# Nanobody variants against a Knr4/Smi1-like protein

The target is a Knr4/Smi1-like domain-containing protein from Pseudomonadota.

Target sequence: MIKQNSFVPYPEAMLPKGFKYPQSYLKLAQSTHAINYDEQYSFPWWFENAESNISEVIDIYFEITGIPNLLPFARNQEWAACFDISDKSGNPKIIVVNLDNTKYYETFENFDTWLKEAENDGW

Starting nanobody, numbered sequentially along the chain: QLQLVESGGGLVQAGGSMRLSCAASRNFGFRRMGWHRQAPGKQRELVAKIKFATITYADSVKGRFTISRDNTKNTVYLQMNSLKVEDTAVYYCAAQEFNDPETYWGQGTQVTVSS

Predicted structure:
Amino acid sequence: MIKQNSFVPYPEAMLPKGFKYPQSYLKLAQSTHAINYDEQYSFPWWFENAESNISEVIDIYFEITGIPNLLPFARNQEWAACFDISDKSGNPKIIVVNLDNTKYYETFENFDTWLKEAENDGW
Amino acid sequence: QLQLVESGGGLVQAGGSMRLSCAASRNFGFRRMGWHRQAPGKQRELVAKIKFATITYADSVKGRFTISRDNTKNTVYLQMNSLKVEDTAVYYCAAQEFNDPETYWGQGTQVTVSS
Repeated sequence: MIKQNSFVPYPEAMLPKGFKYPQSYLKLAQSTHAINYDEQYSFPWWFENAESNISEVIDIYFEITGIPNLLPFARNQEWAACFDISDKSGNPKIIVVNLDNTKYYETFENFDTWLKEAENDGW
Repeated sequence: QLQLVESGGGLVQAGGSMRLSCAASRNFGFRRMGWHRQAPGKQRELVAKIKFATITYADSVKGRFTISRDNTKNTVYLQMNSLKVEDTAVYYCAAQEFNDPETYWGQGTQVTVSS
């Protein structure tokens, strides 16, 4: 079972004008440690690497989901976690959408809120 | 208001099988659904949950119990195989809807495993 050690965000020059990644996401991308690894728990989301053409990725996600301005950053099987690139605050809203049934989605106020929920092994 | 109704509990001999059902009162998506249980004199504990695409089991039931759902019926199931006396408990269904922090609980169904 392969554990993720690192991932590559899009370079700042490729990002839509005014959009900024949250700093906590960038810190994870710079980490040399596996994300949420231990003997009893594996973090269930896989962070995605930048593709060669960010506009094509955004367009494909709009075609699949009907939701514009989605920049995917992580996957859990059919679920995709996306930044809302229309949010220019530097702490963008997160949209988690089911790619197999796109009427199912959840929003999170920001990356840290999504990350806390994704790491939550309780309940 | 979301309501969850458990069914399928009862008396079963050790080594036997039983399937619990939890029906939701309306058609909607779940961020998180699960089964918990409470044995006499013990605290309520997680048995199994589905969170997005991730399924988690308590160590004590792993390999014997299977959680699943049928979105067309708004129902989640717990298939319990190789039952043991220590599985005796009231089993509760729980769920969280998308974009709602509240957890909804069923009233519970008794499972009794006799030796």

All structures and effects on binding here are computed predictions, not measurements.

Mutant 1 is G29A/A94Y. The binder's Gly29, in CDR1, grazes target Tyr104, and its Ala94, in CDR3, rests against target Trp123. Predicted binding is reduced, so the starting design remains the parent. No reliable complex emerges, but tyrosine may be too large for the space beside Trp123.

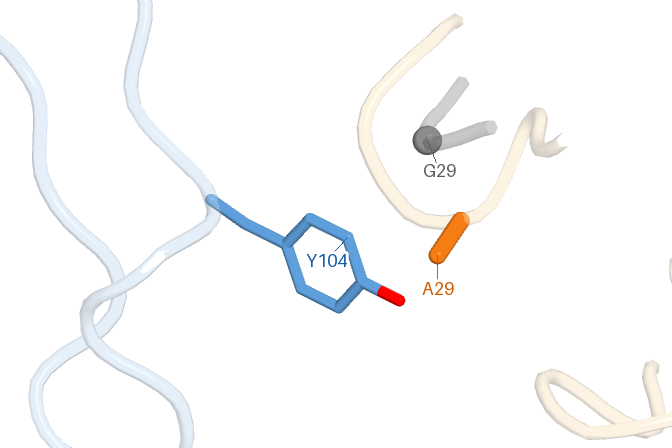
G29A overlaid on the parent's pose near target Tyr104, with the old side chain gray, the new one orange and target residues blue. In every panel, a dashed line is a polar contact in that particular model; the discussion ignores those that don't recur across predictions.

Mutant 2 is G34L/A53L. Gly34 in CDR1 just reaches target Trp123, while Ala53 in CDR2 lies against target Asn76 and Gln77. With these mutations, the binder is expected to bind less tightly. Its placement is uncertain, and either leucine could be crowding the interface.

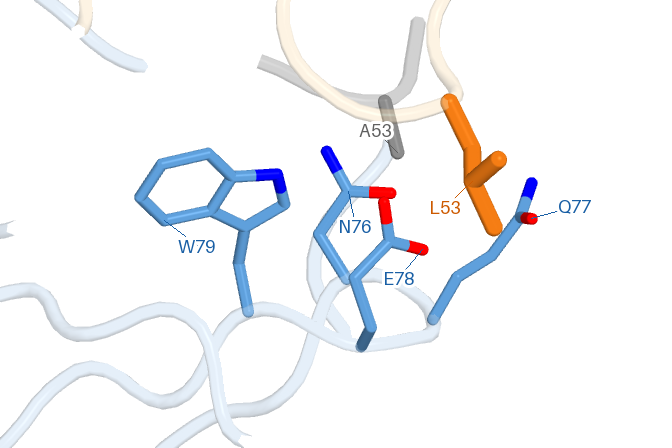
A53L overlaid on the parent's pose beside target Asn76, Gln77 and Trp79.

Mutant 3 is R31Y/G34Y. Arg31 in CDR1 forms salt bridges with target Glu106 and Glu117, and Gly34 skims target Trp123. The computed verdict is detrimental. There is no dependable structure, though losing a positive charge between two carboxylates is a plausible cost.

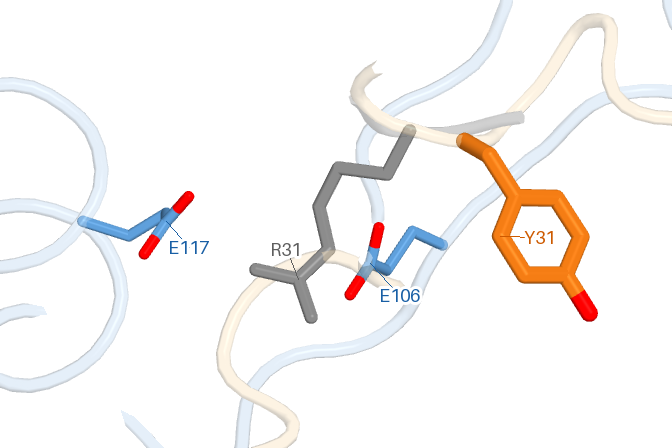
R31Y overlaid on the parent's pose with target Glu106 and Glu117.

Mutant 4 is R31F/F52V/T54M. Arg31 pairs with the same glutamates. In CDR2, Phe52 sits against target Trp45, Trp79 and Val96, and Thr54 touches target Pro44 and hydrogen-bonds to Asn76. Modelled binding falls, with no clear docking. Charge, aromatic surface and a hydroxyl disappear together, so any of them could be responsible.

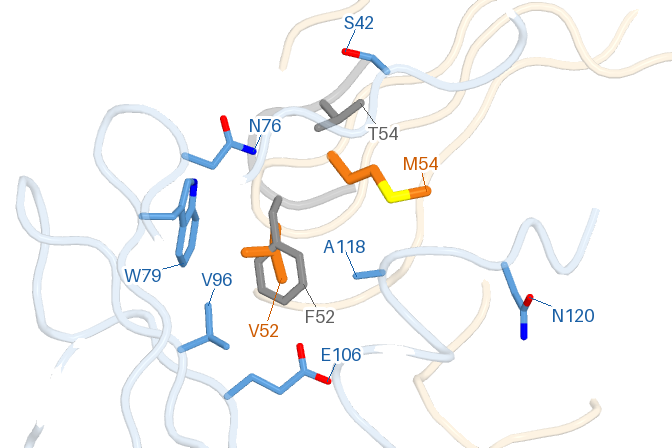
F52V and T54M with target residues including Asn76, Trp79 and Val96.

Mutant 5 is F52N, which alters only the ring lying against target Trp45, Trp79 and Val96. The binder is expected to hold less tightly. Its position is unresolved, but a small polar amide is probably a poor partner for this hydrophobic patch.

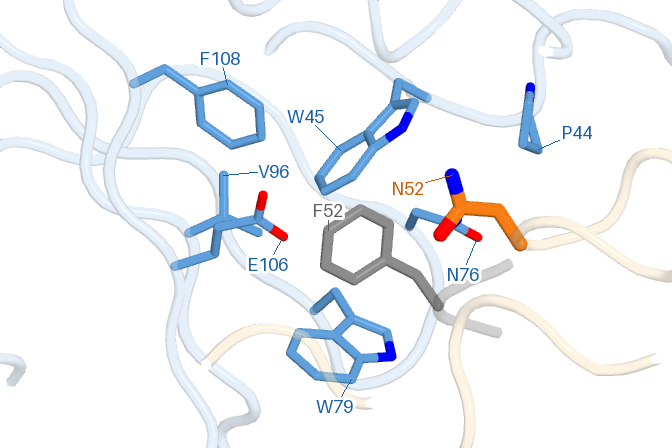
F52N with target Trp45, Trp79, Val96 and their neighbours.

Mutant 6 is R32M. Arg32 in CDR1 makes a salt bridge to target Glu117 and leans on Trp123. The mutation is predicted to be beneficial, and this mutant becomes the parent. Met32 lies against target Gly122 and Trp123, while binder Arg31 loses its packing against Glu106 but keeps both salt bridges. A flexible, nonpolar side chain seems to suit the target's C-terminus well enough to outweigh the lost ion pair.

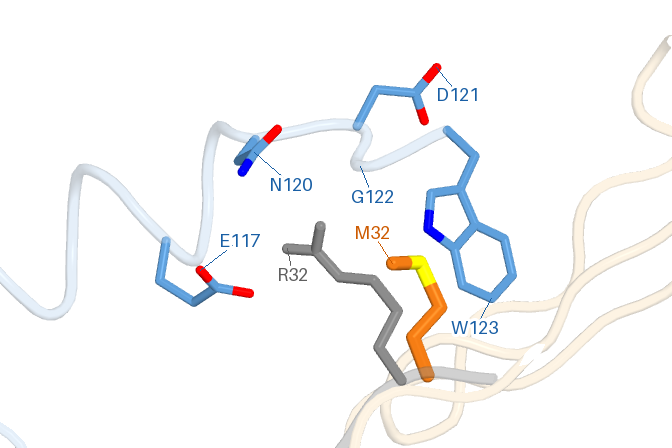
R32M beside target Glu117, Gly122 and Trp123.

Mutant 7 is R31H/M32Y. Arg31 bridges target Glu106 and Glu117, and Met32 covers target Gly122 and Trp123. Predicted binding drops sharply, leaving no trustworthy pose. Histidine, shorter and mostly neutral, is unlikely to keep the salt bridges, and tyrosine may fit less easily than methionine.

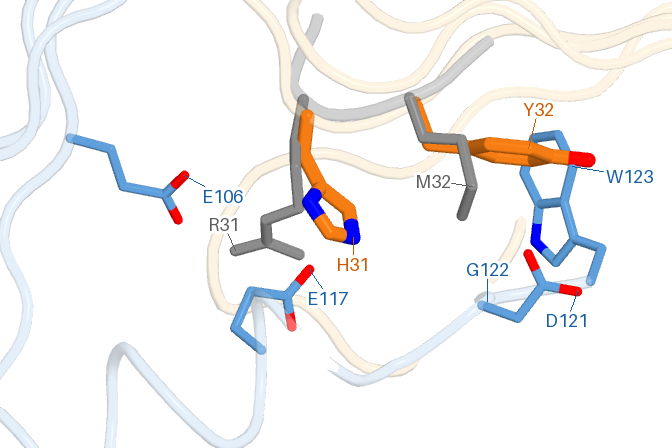
R31H/M32Y overlaid on the parent's pose with target Glu106, Glu117 and Trp123.

Mutant 8 is T54N/Q96Y. Thr54 contacts target Pro44 and Asn76, whereas Gln96 in CDR3 only brushes target Trp123. Weaker binding is expected. The complex is poorly defined; asparagine may not reproduce threonine's packing and hydrogen bond, or the tyrosine may be too bulky.

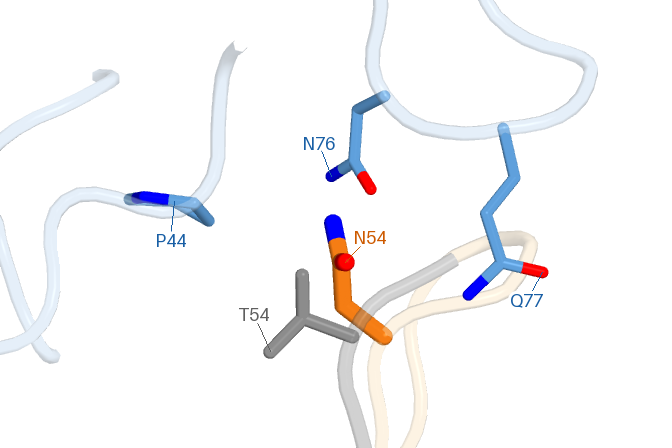
T54N overlaid on the parent's pose near target Pro44, Asn76 and Gln77.

Mutant 9 is M32I/F98L. Met32 meets target Gly122 and Trp123, and Phe98 in CDR3 lies across target Trp79, Tyr104 and Glu106. The pair is computed to be strongly detrimental, with no settled binding mode. Branched isoleucine may lack methionine's reach, though this mutant cannot separate the two mutations.

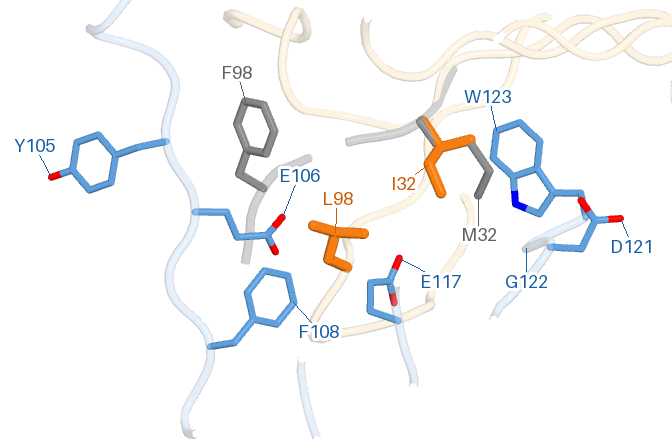
M32I/F98L overlaid on the parent's pose with target Tyr105, Glu106, Gly122 and Trp123.

Mutant 10 is K51N/F98G. Lys51 in CDR2 forms a salt bridge with target Glu117 and hydrogen-bonds to the backbone of Glu117 and Asn120. Phe98 covers target Trp79, Tyr104 and Glu106. Modelled binding is greatly reduced. No new contacts can be trusted, but losing either the lysine's charge or the whole side chain at 98 could explain it.

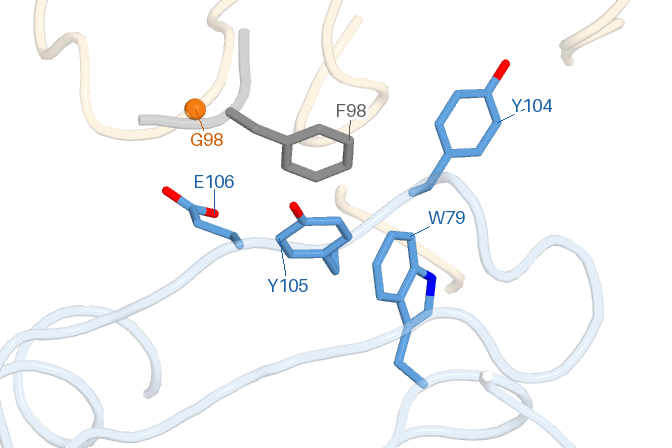
F98G overlaid on the parent's pose with target Trp79, Tyr104, Tyr105 and Glu106.

Mutant 11 is F28L/K49I/K51R. Phe28 in CDR1 grazes target Tyr104. Lys49 in CDR2 pairs with target Asp121 and bonds to the backbone there and at Trp123, while Lys51 holds target Glu117 and Asn120. The binder is expected to bind far less tightly, and cannot be placed reliably. Isoleucine cannot make lysine's polar contacts, a likely cost, and arginine keeps the charge but perhaps not the geometry.

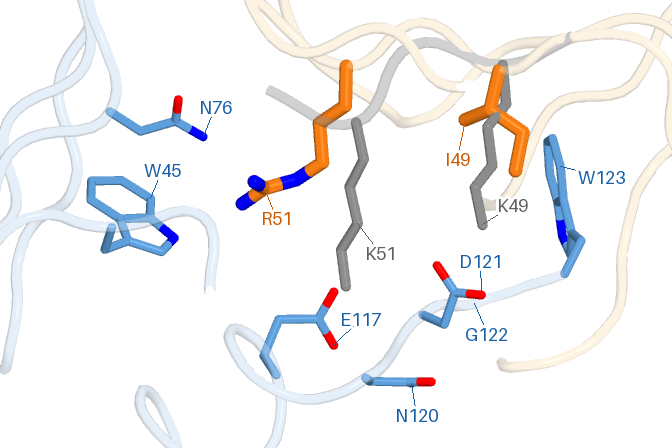
K49I and K51R overlaid on the parent's pose near target Glu117, Asn120, Asp121 and Trp123.

Mutant 12 is M33V/F52Y. Met33 in CDR1 has only marginal contact with target Trp123, and Phe52 occupies the target's Trp45, Trp79 and Val96 patch. The predicted benefit is large, and both mutations pass into the new parent. Tyr52 keeps that packing and adds a hydrogen bond to target Glu106, while Val33 stays peripheral. Binder Met32 loses its contact with target Gly122, and binder Lys49 its bond to the Trp123 backbone. The new hydroxyl is an attractive explanation, but Val33 could contribute indirectly.

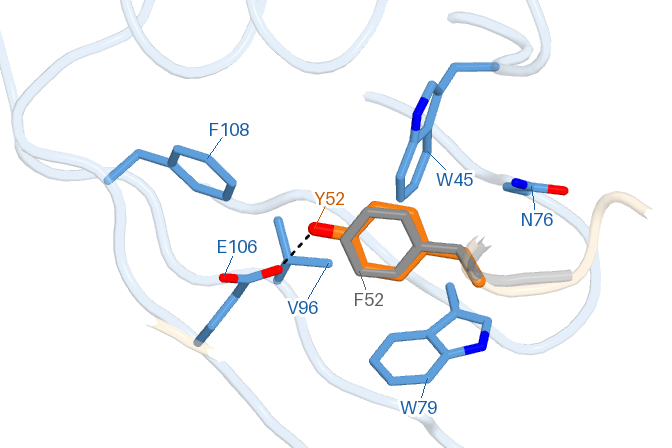
F52Y with target Trp45, Trp79, Val96 and Glu106.

Mutant 13 is R31K/Y52K. Arg31 now pairs with target Glu106 and rests on Glu117, and Tyr52 covers the hydrophobic patch while bonding to Glu106. Predicted binding falls steeply, and no convincing complex forms. Putting a charge in place of a ring against two tryptophans and a valine is probably costly, and the shorter Lys31 may add to that.

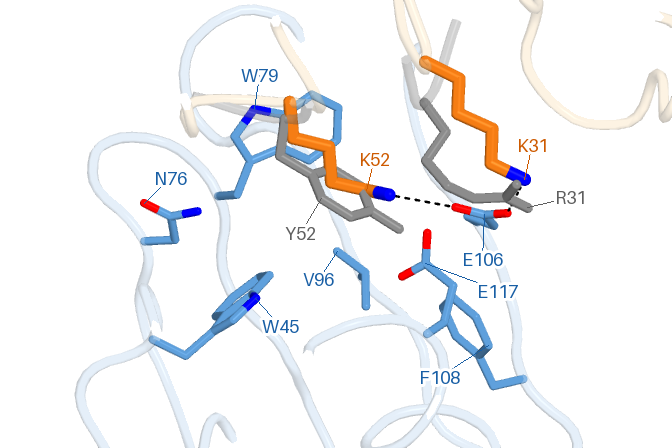
R31K/Y52K with target Trp45, Trp79, Glu106 and Glu117.

Mutant 14 is R31K/T54R. Arg31 contacts target Glu106 and Glu117, and Thr54 contacts target Pro44 and Asn76. Much weaker binding is expected, again without a dependable pose. Either positive charge alone is insufficient at 31, or arginine is too long for the threonine's site, or perhaps both.

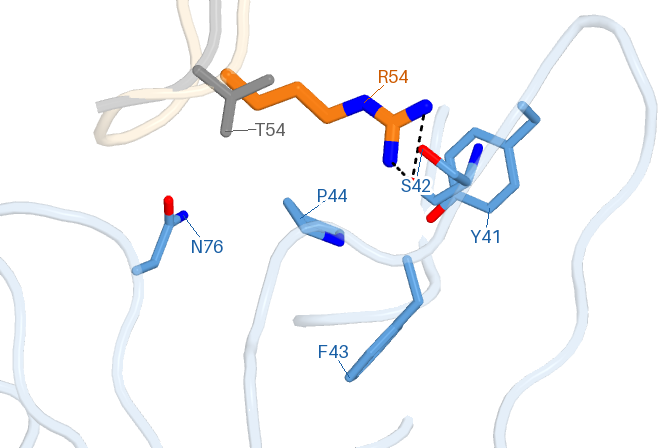
T54R with target Tyr41, Ser42, Phe43, Pro44 and Asn76.

Mutant 15 is G29L/Y52W/F98L. Gly29 hardly reaches target Tyr104, Tyr52 sits on the hydrophobic patch, and Phe98 touches target Trp79, Tyr104 and Glu106. The computed verdict is beneficial, and all three mutations are carried forward. Leu29 now lies against target Asn101 and Tyr104. Trp52 keeps the patch and the Glu106 hydrogen bond, extends to target Phe108, Glu117 and Ala118, and bonds through its backbone to Trp79. Leu98 retains phenylalanine's partners and adds target Tyr105. Elsewhere, binder Met32 regains target Gly122, and binder Asn99 gains a bond to the Tyr105 backbone. Broader packing probably explains the gain, though no single mutation can be credited. Leucine is tolerated at 98 here, which casts suspicion on M32I in mutant 9.

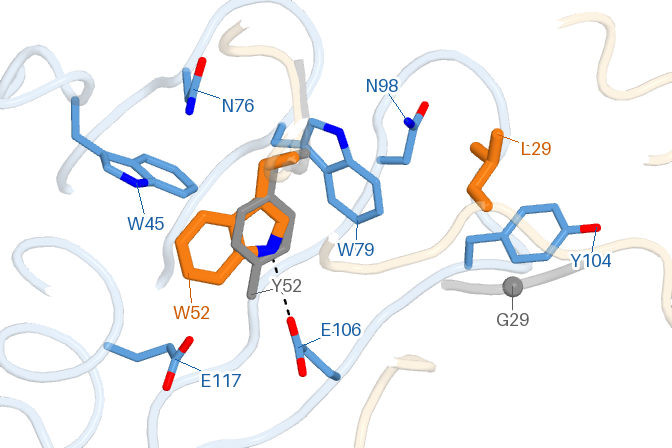
G29L and Y52W with target Trp45, Trp79, Tyr104, Glu106 and Glu117.

Mutant 16 is W52F. Trp52 spans the target surface from Trp45 and Trp79 to Phe108 and Ala118, and bonds to Glu106. Modelled binding is sharply reduced. The nanobody docks differently, with Phe52 against target Asn53, Glu56 and Ile60. The indole's size and hydrogen-bond donor appear important in this parent. Phenylalanine held the original site in earlier parents, so its effect probably depends on the surrounding sequence.

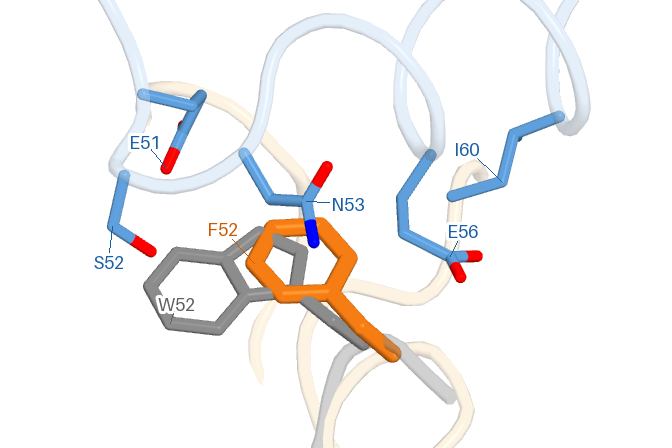
W52F with the parent overlaid on the mutant's pose, near target Asn53, Glu56 and Ile60.

Mutant 17 is G34L/N99R. Gly34 skims target Trp123, and Asn99 in CDR3 hydrogen-bonds along the target strand at Tyr105, Glu106 and Thr107. The binder is expected to bind far less tightly, and its placement is unclear. Arginine probably cannot reproduce the short amide's bonds to the strand, and leucine may crowd Trp123.

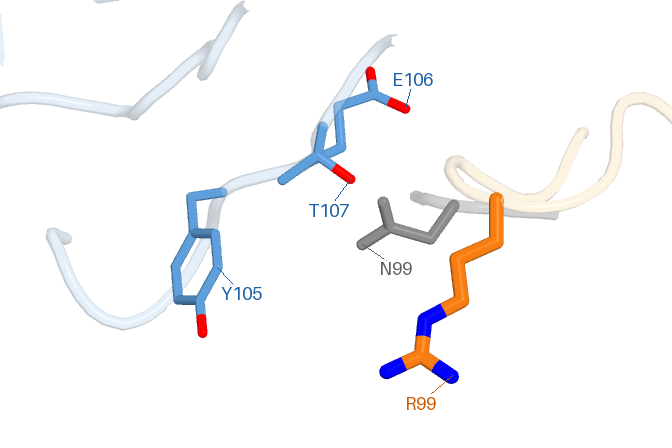
N99R overlaid on the parent's pose with target Tyr105, Glu106 and Thr107.

The best design is mutant 15, which differs from the start by G29L/R32M/M33V/F52W/F98L. It is predicted to bind far better than the start, with a confidently modelled interface.

Final sequence: QLQLVESGGGLVQAGGSMRLSCAASRNFLFRMVGWHRQAPGKQRELVAKIKWATITYADSVKGRFTISRDNTKNTVYLQMNSLKVEDTAVYYCAAQELNDPETYWGQGTQVTVSS

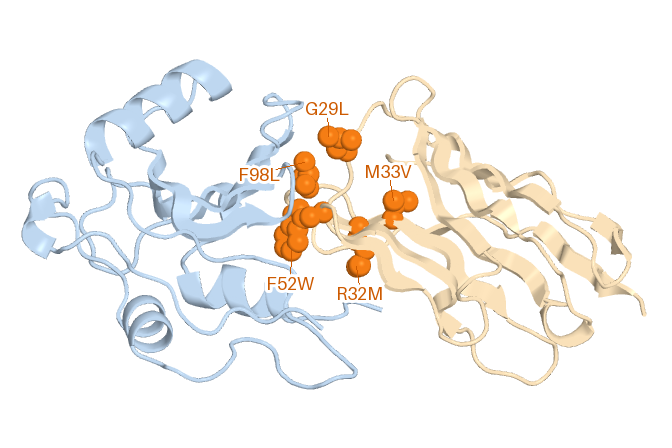
The final complex, with the target pale blue, the binder pale orange and side chains that differ from the start as orange spheres.

The predictions favor a large aromatic with a hydrogen-bond donor at binder position 52, tryptophan in the best design, covering target Trp45, Trp79 and Val96 while reaching Glu106. They also favor methionine at 32 against target Trp123, and accommodate leucines at 29 and 98 around target Tyr104. The binder's polar contacts are best kept: Arg31, Lys49 and Lys51 facing target Glu106, Asp121 and Glu117 respectively, Thr54 at target Asn76, and Asn99 along the target strand from Tyr105 to Thr107. The clearest thing to avoid is a smaller or nonaromatic residue at 52. Bulk at 34, 53 or 94, ringed or branched residues at 32, and glycine at 98 also look unfavorable, although that evidence comes only from combined mutations.